Side-chain replacements in a minibinder against a serine aminopeptidase S33 domain

The target was a serine aminopeptidase S33 domain-containing protein from Agaricomycetidae.

Target sequence: MLRGIPVIPKLAALEGSRTSPNGTTLPPITTIYYFDQLVDHNNTGLGTFQQRYWMNWEFYQPGGPIILMTPGEGDAEGSDGYLTNKSINGLIAQQQKGATIIIEHRFFGYSNPYDDLTSQSLAVLTIQQAIDDLVYFTTNADLPMPGGDAVKPGQAPWILIGGSYSGALTSWTMVK

Starting binder: MEKVLWSKDVTYVMPDGFRAFRLVVVETEGKIMAVLRPDASTENPEEPMGEADDPEFVKAVLKAFDELMKEVRKRQR

Predicted complex (target, then binder):
């Protein structure tokens, strides 16, 4: 159970418009995108919920890495600075011609499988389900940028950076 | 099931302690992914590694990330 885990600090982006490498003006950095995430990865019959994410592709070239971060157990709005080169995430994307994504944690902000926080509804709030959210996103998302339908694992590198669930994934896989 | 294919530990000394991060290439559900995580042993293990406020730490991370990307691309063939 992940109750009480602190959220990571907010980091707002600098204001201003951004242009992709091919000269197209990008949408505002605060633009919210939605992904149809599974309510329960062990029972796909329970359907999906709308998971919010934010994205910046100002440095992106096809084949570049997709850098995915979850800011932890809290509302992810206001963390758009982690999409830009104000942050390590954005500097890596700039270095490697990649794109950055902030994806909201299940059960926080508006990314809710259910309308309540009862014990029954919280049965799908587990470390494993949160990890599965990230993996499912990497394999099923069509991203809004040019070439964003050709970035599945095997077509582009996916990099998970930071967050409580990146840490949990890292700790689990690093035991051996 | 995740399987670690490659890892590297980096430690960098900071005025408030040290920051350590681990780069890992994993295989999960037949897919190759990478993870970059600040070490929880730092005094304030803010996640992600925070804003780009220490040029030498940024330089260390970017250098290590070049190595990580080489390992990731090698294994995605």
């Amino acid at each position: 159970m992940l109750r009480g885990i602190p959220v990571i600090p907010k980091l707002a982006a600098l204001e201003g418009s951004r242009t992709s490498p091919n000269g197209t003006t990008l949408p505002p950095i605060t633009t919210i995108y939605y992904f149809d995430q599974l309510v329960d990865h062990n029972n796909t019959g329970l359907g999906t919920f709308q998971q919010r994410y934010w994205m910046n592709w100002e440095f992106y070239q096809p084949g570049g890495p997709i850098i995915l971060m979850t800011p932890g157990e809290g509302d992810a709005e206001g963390s758009d600075g982690y999409l830009t080169n104000k942050s390590i995430n954005g500097l890596i994307a700039q270095q490697q011609k990649g794109a950055t994504i902030i994806i909201e944690h299940r059960f926080f902000g508006y990314s809710n499988p259910y309308d309540d926080l009862t014990s029954q509804s919280l049965a799908v709030l587990t470390i494993q389900q949160a990890i599965d959210d990230l993996v499912y996103f990497t394999t099923n998302a069509d991203l809004p940028m040019p070439g964003g339908d050709a970035v599945k694992p095997g077509q582009a590198p996916w990099i998970l950076i930071g967050g409580s669930y990146s840490g949990a994934l890292t700790s689990w896989t690093m035991v051996k | 099931m995740e399987k670690v294919l490659w890892s590297k530990d980096v430690t960098y000394v900071m005025p408030d302690g040290f920051r350590a991060f681990r780069l890992v290439v994993v295989e999960t559900e037949g897919k190759i992914m990478a993870v970059l995580r600040p070490d929880a042993s730092t005094e304030n293990p803010e996640e992600p590694m925070g804003e780009a406020d220490d040029p030498e730490f940024v330089k260390a991370v970017l250098k290590a990330f070049d190595e990580l990307m080489k390992e990731v691309r090698k294994r995605q063939r």

All structures and effects of sequence changes described here were inferred from computer predictions, not measured.

1. The first design was L36M/M49L. L36, in binder strand 3, made backbone hydrogen bonds to target L160 and G162 and rested against I161, while M49, in helix 1, touched target I88. The model suggested that binding would improve, so this became the incumbent. M36 kept its predecessor's contacts and L49 moved to target I161, perhaps giving that hydrophobic side chain a snugger cover.

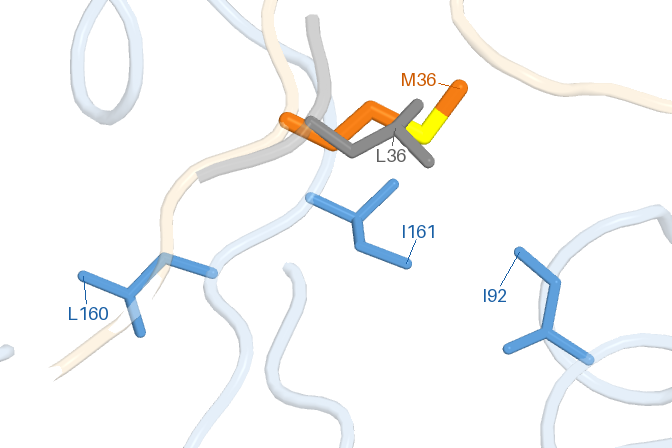
L36M with target I92, L160 and I161; in the close-ups, old side chains are gray, new ones orange and target residues blue. Only one of the repeated predictions is pictured each time, with dashes for its possible hydrogen bonds; the discussion ignores those that don't recur across predictions.

2. Next came K31R/A34V/V35P/E46S. In strand 3, K31 touched target T139 and P153, A34 paired with the backbone of W158 and L160, and V35 touched S166 and T170; E46 had no regular partner. The predicted call was a loss. R31 lost its contacts, V34 touched only target M174, and binder M36 lost its bond to L160. Proline lacks a backbone NH and suits strands poorly, so it may have disrupted the pairing, though it was not tested alone.

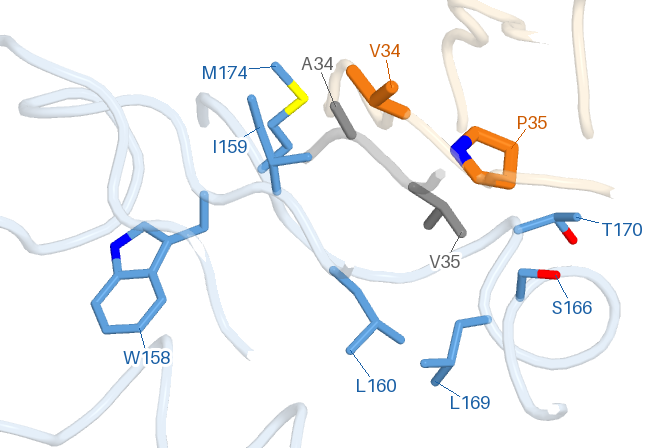
V35P and A34V with target W158, I159, L160, S166, T170 and M174.

3. E51L/A52D changed a binder loop where E51 touched target L11 and K86, and A52 bonded to the K86 backbone and touched S87 and L91. Versus the incumbent, this was predicted to be about an equally good binder, and it was not kept. L51 found target Y82, while D52 only grazed I88 and lost the backbone bond. The contacts did not explain why those losses cost so little.

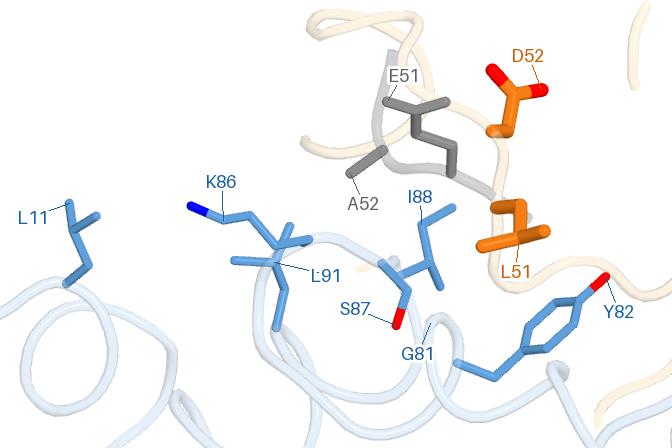
E51L and A52D with target L11, Y82, K86, S87, I88 and L91.

4. E2L/M33Q/L49I/V61A replaced residues touching target T173, T138, I161 and I92, respectively. Predicted binding afterwards was far weaker. The model could not place the binder reliably, leaving no new contacts to interpret. A polar residue at 33 and a smaller one at 61 could both have reduced hydrophobic burial.

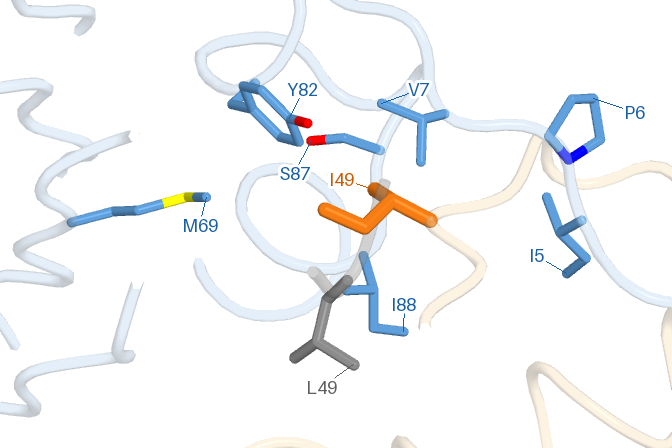
L49I with target residues including M69, Y82, S87 and I88.

5. In E2L/M36F/F65Y/V72A, E2 had touched target T173 and M36 had paired with the target strand. In helix 2, F65 had lain against target I92 and I159, and V72 against P157. The variant performed far worse than the incumbent in the prediction, again without a trustworthy placement. A rigid ring at 36 or a buried hydroxyl at 65 might have fitted badly, but E2L, shared with the previous design, could not be excluded.

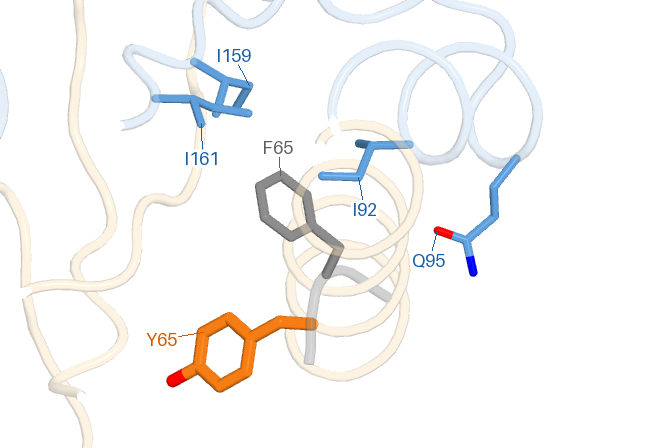
F65Y, laid onto the earlier design's pose, with target I92, Q95, I159 and I161.

6. M33V/V58F altered the strand residue touching target T138 and a helix 2 residue touching I88 and L91. The computed verdict was a badly impaired binder. V33 touched target L160 instead and F58 kept the same partners, but the binder shifted, and its R37, L49 and E51 each lost a contact. Possibly the ring was too bulky at 58, or valine too short at 33.

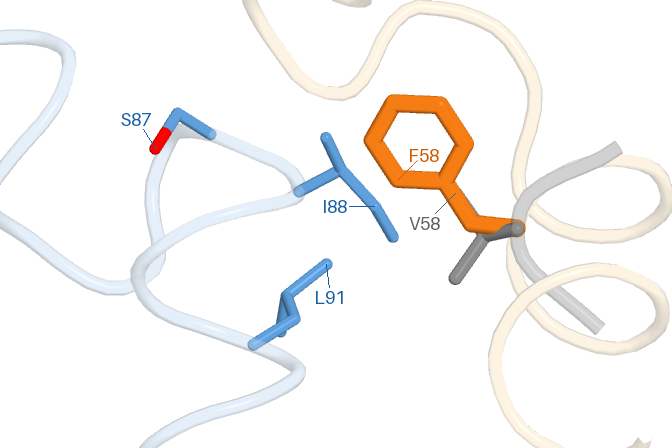
V58F with target S87, I88 and L91.

7. M33F/R37I/L49M followed. M33 touched target T138, R37 touched S166 and hydrogen-bonded to the G167 backbone, and L49 touched I161. With these replacements, binding was expected to improve, and all three were carried forward. F33 reached target T138, P153 and W158, I37 settled against T170, and M49 touched I161 and G162. The broad ring at 33 plausibly filled a largely nonpolar patch better than methionine, although its effect was not isolated.

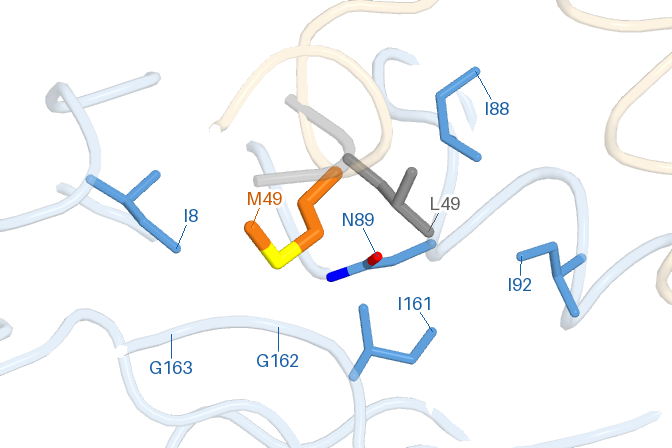
L49M with target I8, I88, I92, I161 and G162.

8. K3Y/A34E changed K3, which had no lasting target contact, and A34, which paired with target W158 and L160 and touched I159. The predicted call was a large loss. Y3 found no partner, and E34 touched target L160 and L169 without the backbone bonds. The binder shifted, taking its F33 off T138 and P153. A long, charged side chain probably fitted poorly in alanine's snug, hydrophobic spot.

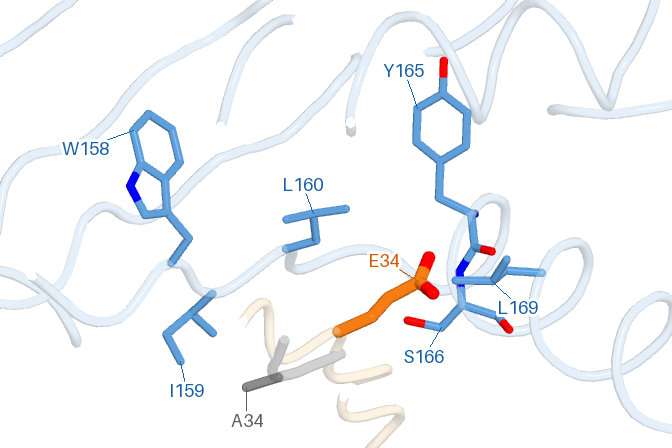
A34E with target W158, I159, L160 and L169.

9. M36L/D66H restored the original leucine to the paired strand and replaced helix 2's D66, which hydrogen-bonded to target Q95 and Q96. Versus the incumbent, this was predicted to be much the weaker binder. H66 only brushed the glutamines, and L36 kept just the bond to target L160. Leucine had made both strand bonds in the starting design, so losing aspartate's acceptor oxygens may have contributed too.

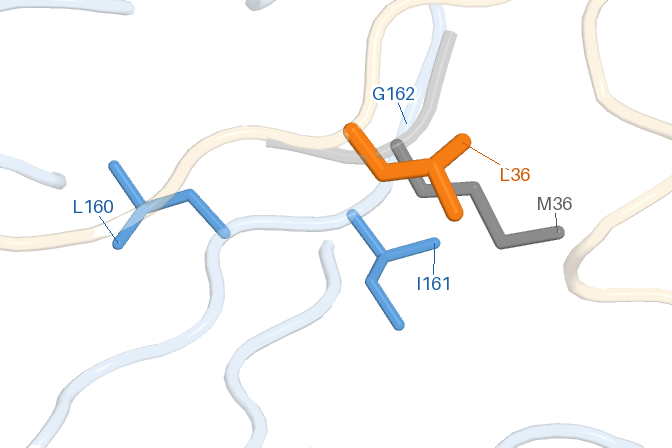
M36L with target L160, I161 and G162.

10. V4Y/A34M/M49T/A52V involved V4, lightly touching target T173 and M174; A34, paired with the target strand; M49, against I161 and G162; and A52, bonded to K86. Modelled binding afterwards was far weaker. Y4 touched target T173, and M34 and V52 kept their backbone bonds, but T49 merely skimmed I8 and Y82. Binder K31 and F33 lost target T139 and T138. Threonine may have been too short and polar at 49, and methionine too large at 34.

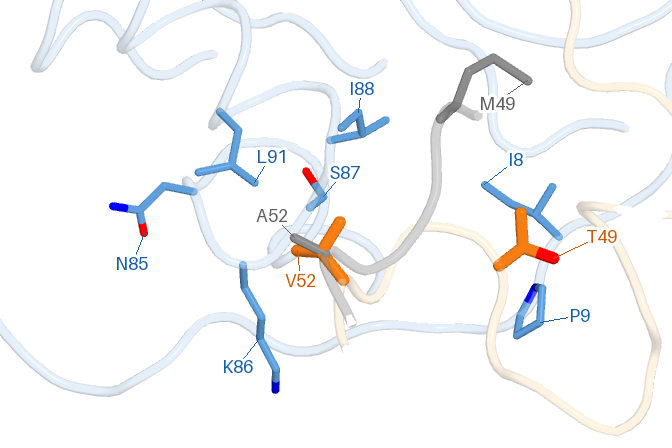
M49T and A52V, with the old binder laid onto the new pose, near target I8, K86, S87, I88 and L91.

11. In I37R/T42N/P48V/M49L, I37 had touched target T170, T42 nothing consistently, P48 only the edge of I88, and M49 both I161 and G162. The variant outperformed the incumbent in the prediction and took its place. R37 lightly touched target G167 and S171, N42 stayed clear, V48 grazed I88, and L49 touched G162. These contacts did not explain the gain. Since the opposite swaps at 37 and 49 had also accompanied a gain, both positions seemed to allow some choice.

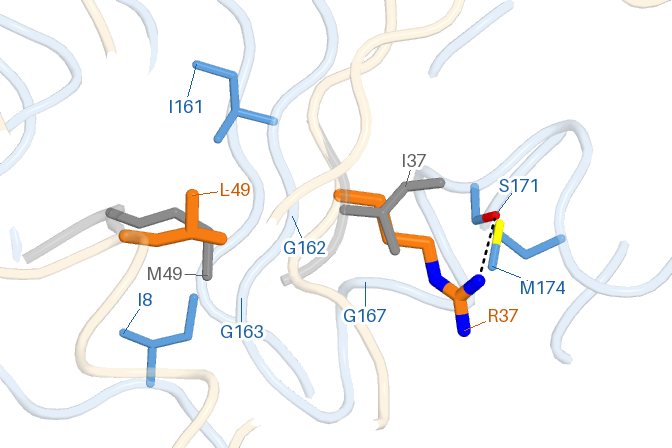
M49L and I37R with target I161, G162, G167 and S171.

12. V26I/P45I/D54N changed residues in strand 2, helix 1 and a loop, none in steady contact with the target. The computed verdict was an impaired binder. The replacements made no steady contacts either, yet the binder docked differently. An indirect effect on its own shape was possible.

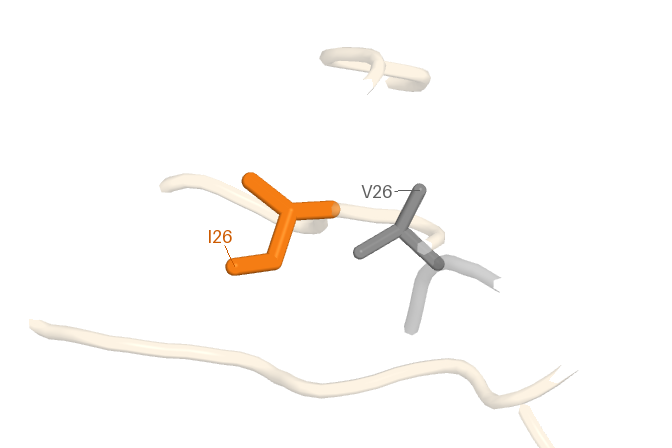
V26I, with the old binder laid onto the new pose and no target residue close enough to draw.

13. M1Y/V35G/M36Y/P38E changed the uninvolved M1 and three strand 3 residues. V35 grazed target L160 and T170, M36 bonded to L160 and G162, and P38 grazed G162 and G163. The model indicated that binding would be severely compromised. Y36 exchanged the bond to target G162 for one to S166, E38 lost contact, and binder L49 left G162. Flexible glycine beside a bulky ring may have loosened this end of the pairing.

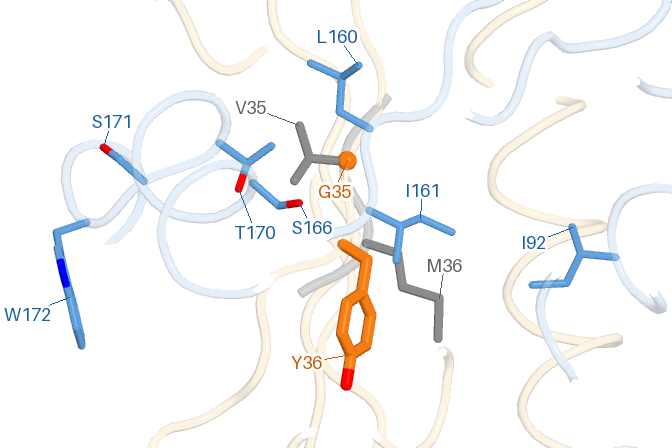
M36Y and V35G with target I92, L160, I161, S166 and T170.

14. E51L/A52V/D66N replaced E51, which touched target L11 and K86; A52, bonded to the K86 backbone; and D66, bonded to Q96. The predicted call was a loss. N66 bonded to target Q95 and Q96, while L51 only brushed I88, and V52 touched K86, S87, I88 and L91 without the backbone bond. Binder F57 and V61 lost target I88 and I92, suggesting that the altered loop had disturbed helix 2.

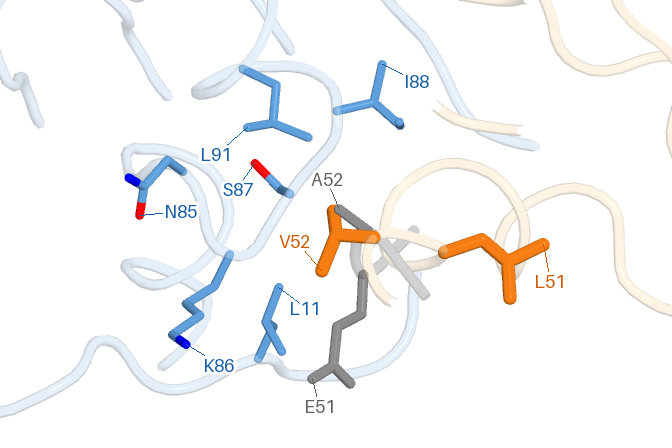
A52V and E51L with target L11, K86, S87, I88 and L91.

15. E2Y/V26Y/F65L replaced E2, which touched target W172; V26, which had no steady partner; and F65, which spanned I92 and I159. Versus the incumbent, this was predicted to be a far weaker binder. Neither tyrosine engaged the target, L65 reached only I92, and the binder shifted. Leucine was probably too small to bridge the target's helix and strand.

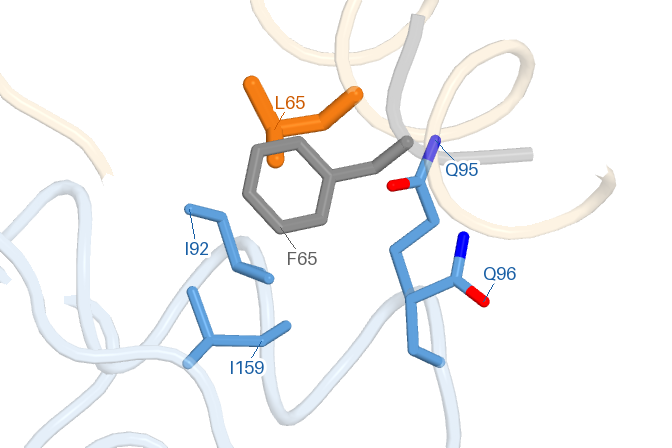
F65L with target I92, Q95, Q96 and I159.

The best overall was design 11, predicted to bind far better than the start. Its net replacements were M33F/L36M/T42N/P48V/M49L.

Final binder: MEKVLWSKDVTYVMPDGFRAFRLVVVETEGKIFAVMRPDASNENPEEVLGEADDPEFVKAVLKAFDELMKEVRKRQR

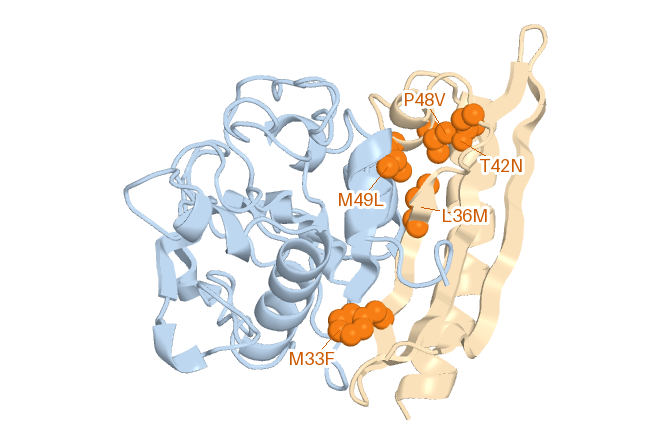
The final complex, with the target pale blue, the binder pale orange and side chains differing from the start as orange spheres.

The predictions favored a binder whose strand 3 paired with target W158, L160 and G162, with small alanine at 34, flexible methionine at 36, and phenylalanine at 33 against target T138, P153 and L160. Leucine or methionine suited binder position 49, and E51 and A52 held the loop against target K86. On helix 2, the favored set was hydrophobic V58, V61, L62, F65 and M69 across target L91, I92, P157 and I159, with D66 accepting a hydrogen bond from Q96.

Designs fared worse in the predictions when they had larger residues at binder position 34, proline or glycine at 35, rings at 36 or 58, valine at 52, or replacements for F65 or D66. Every design combined several replacements, so these remain inferences about individual positions.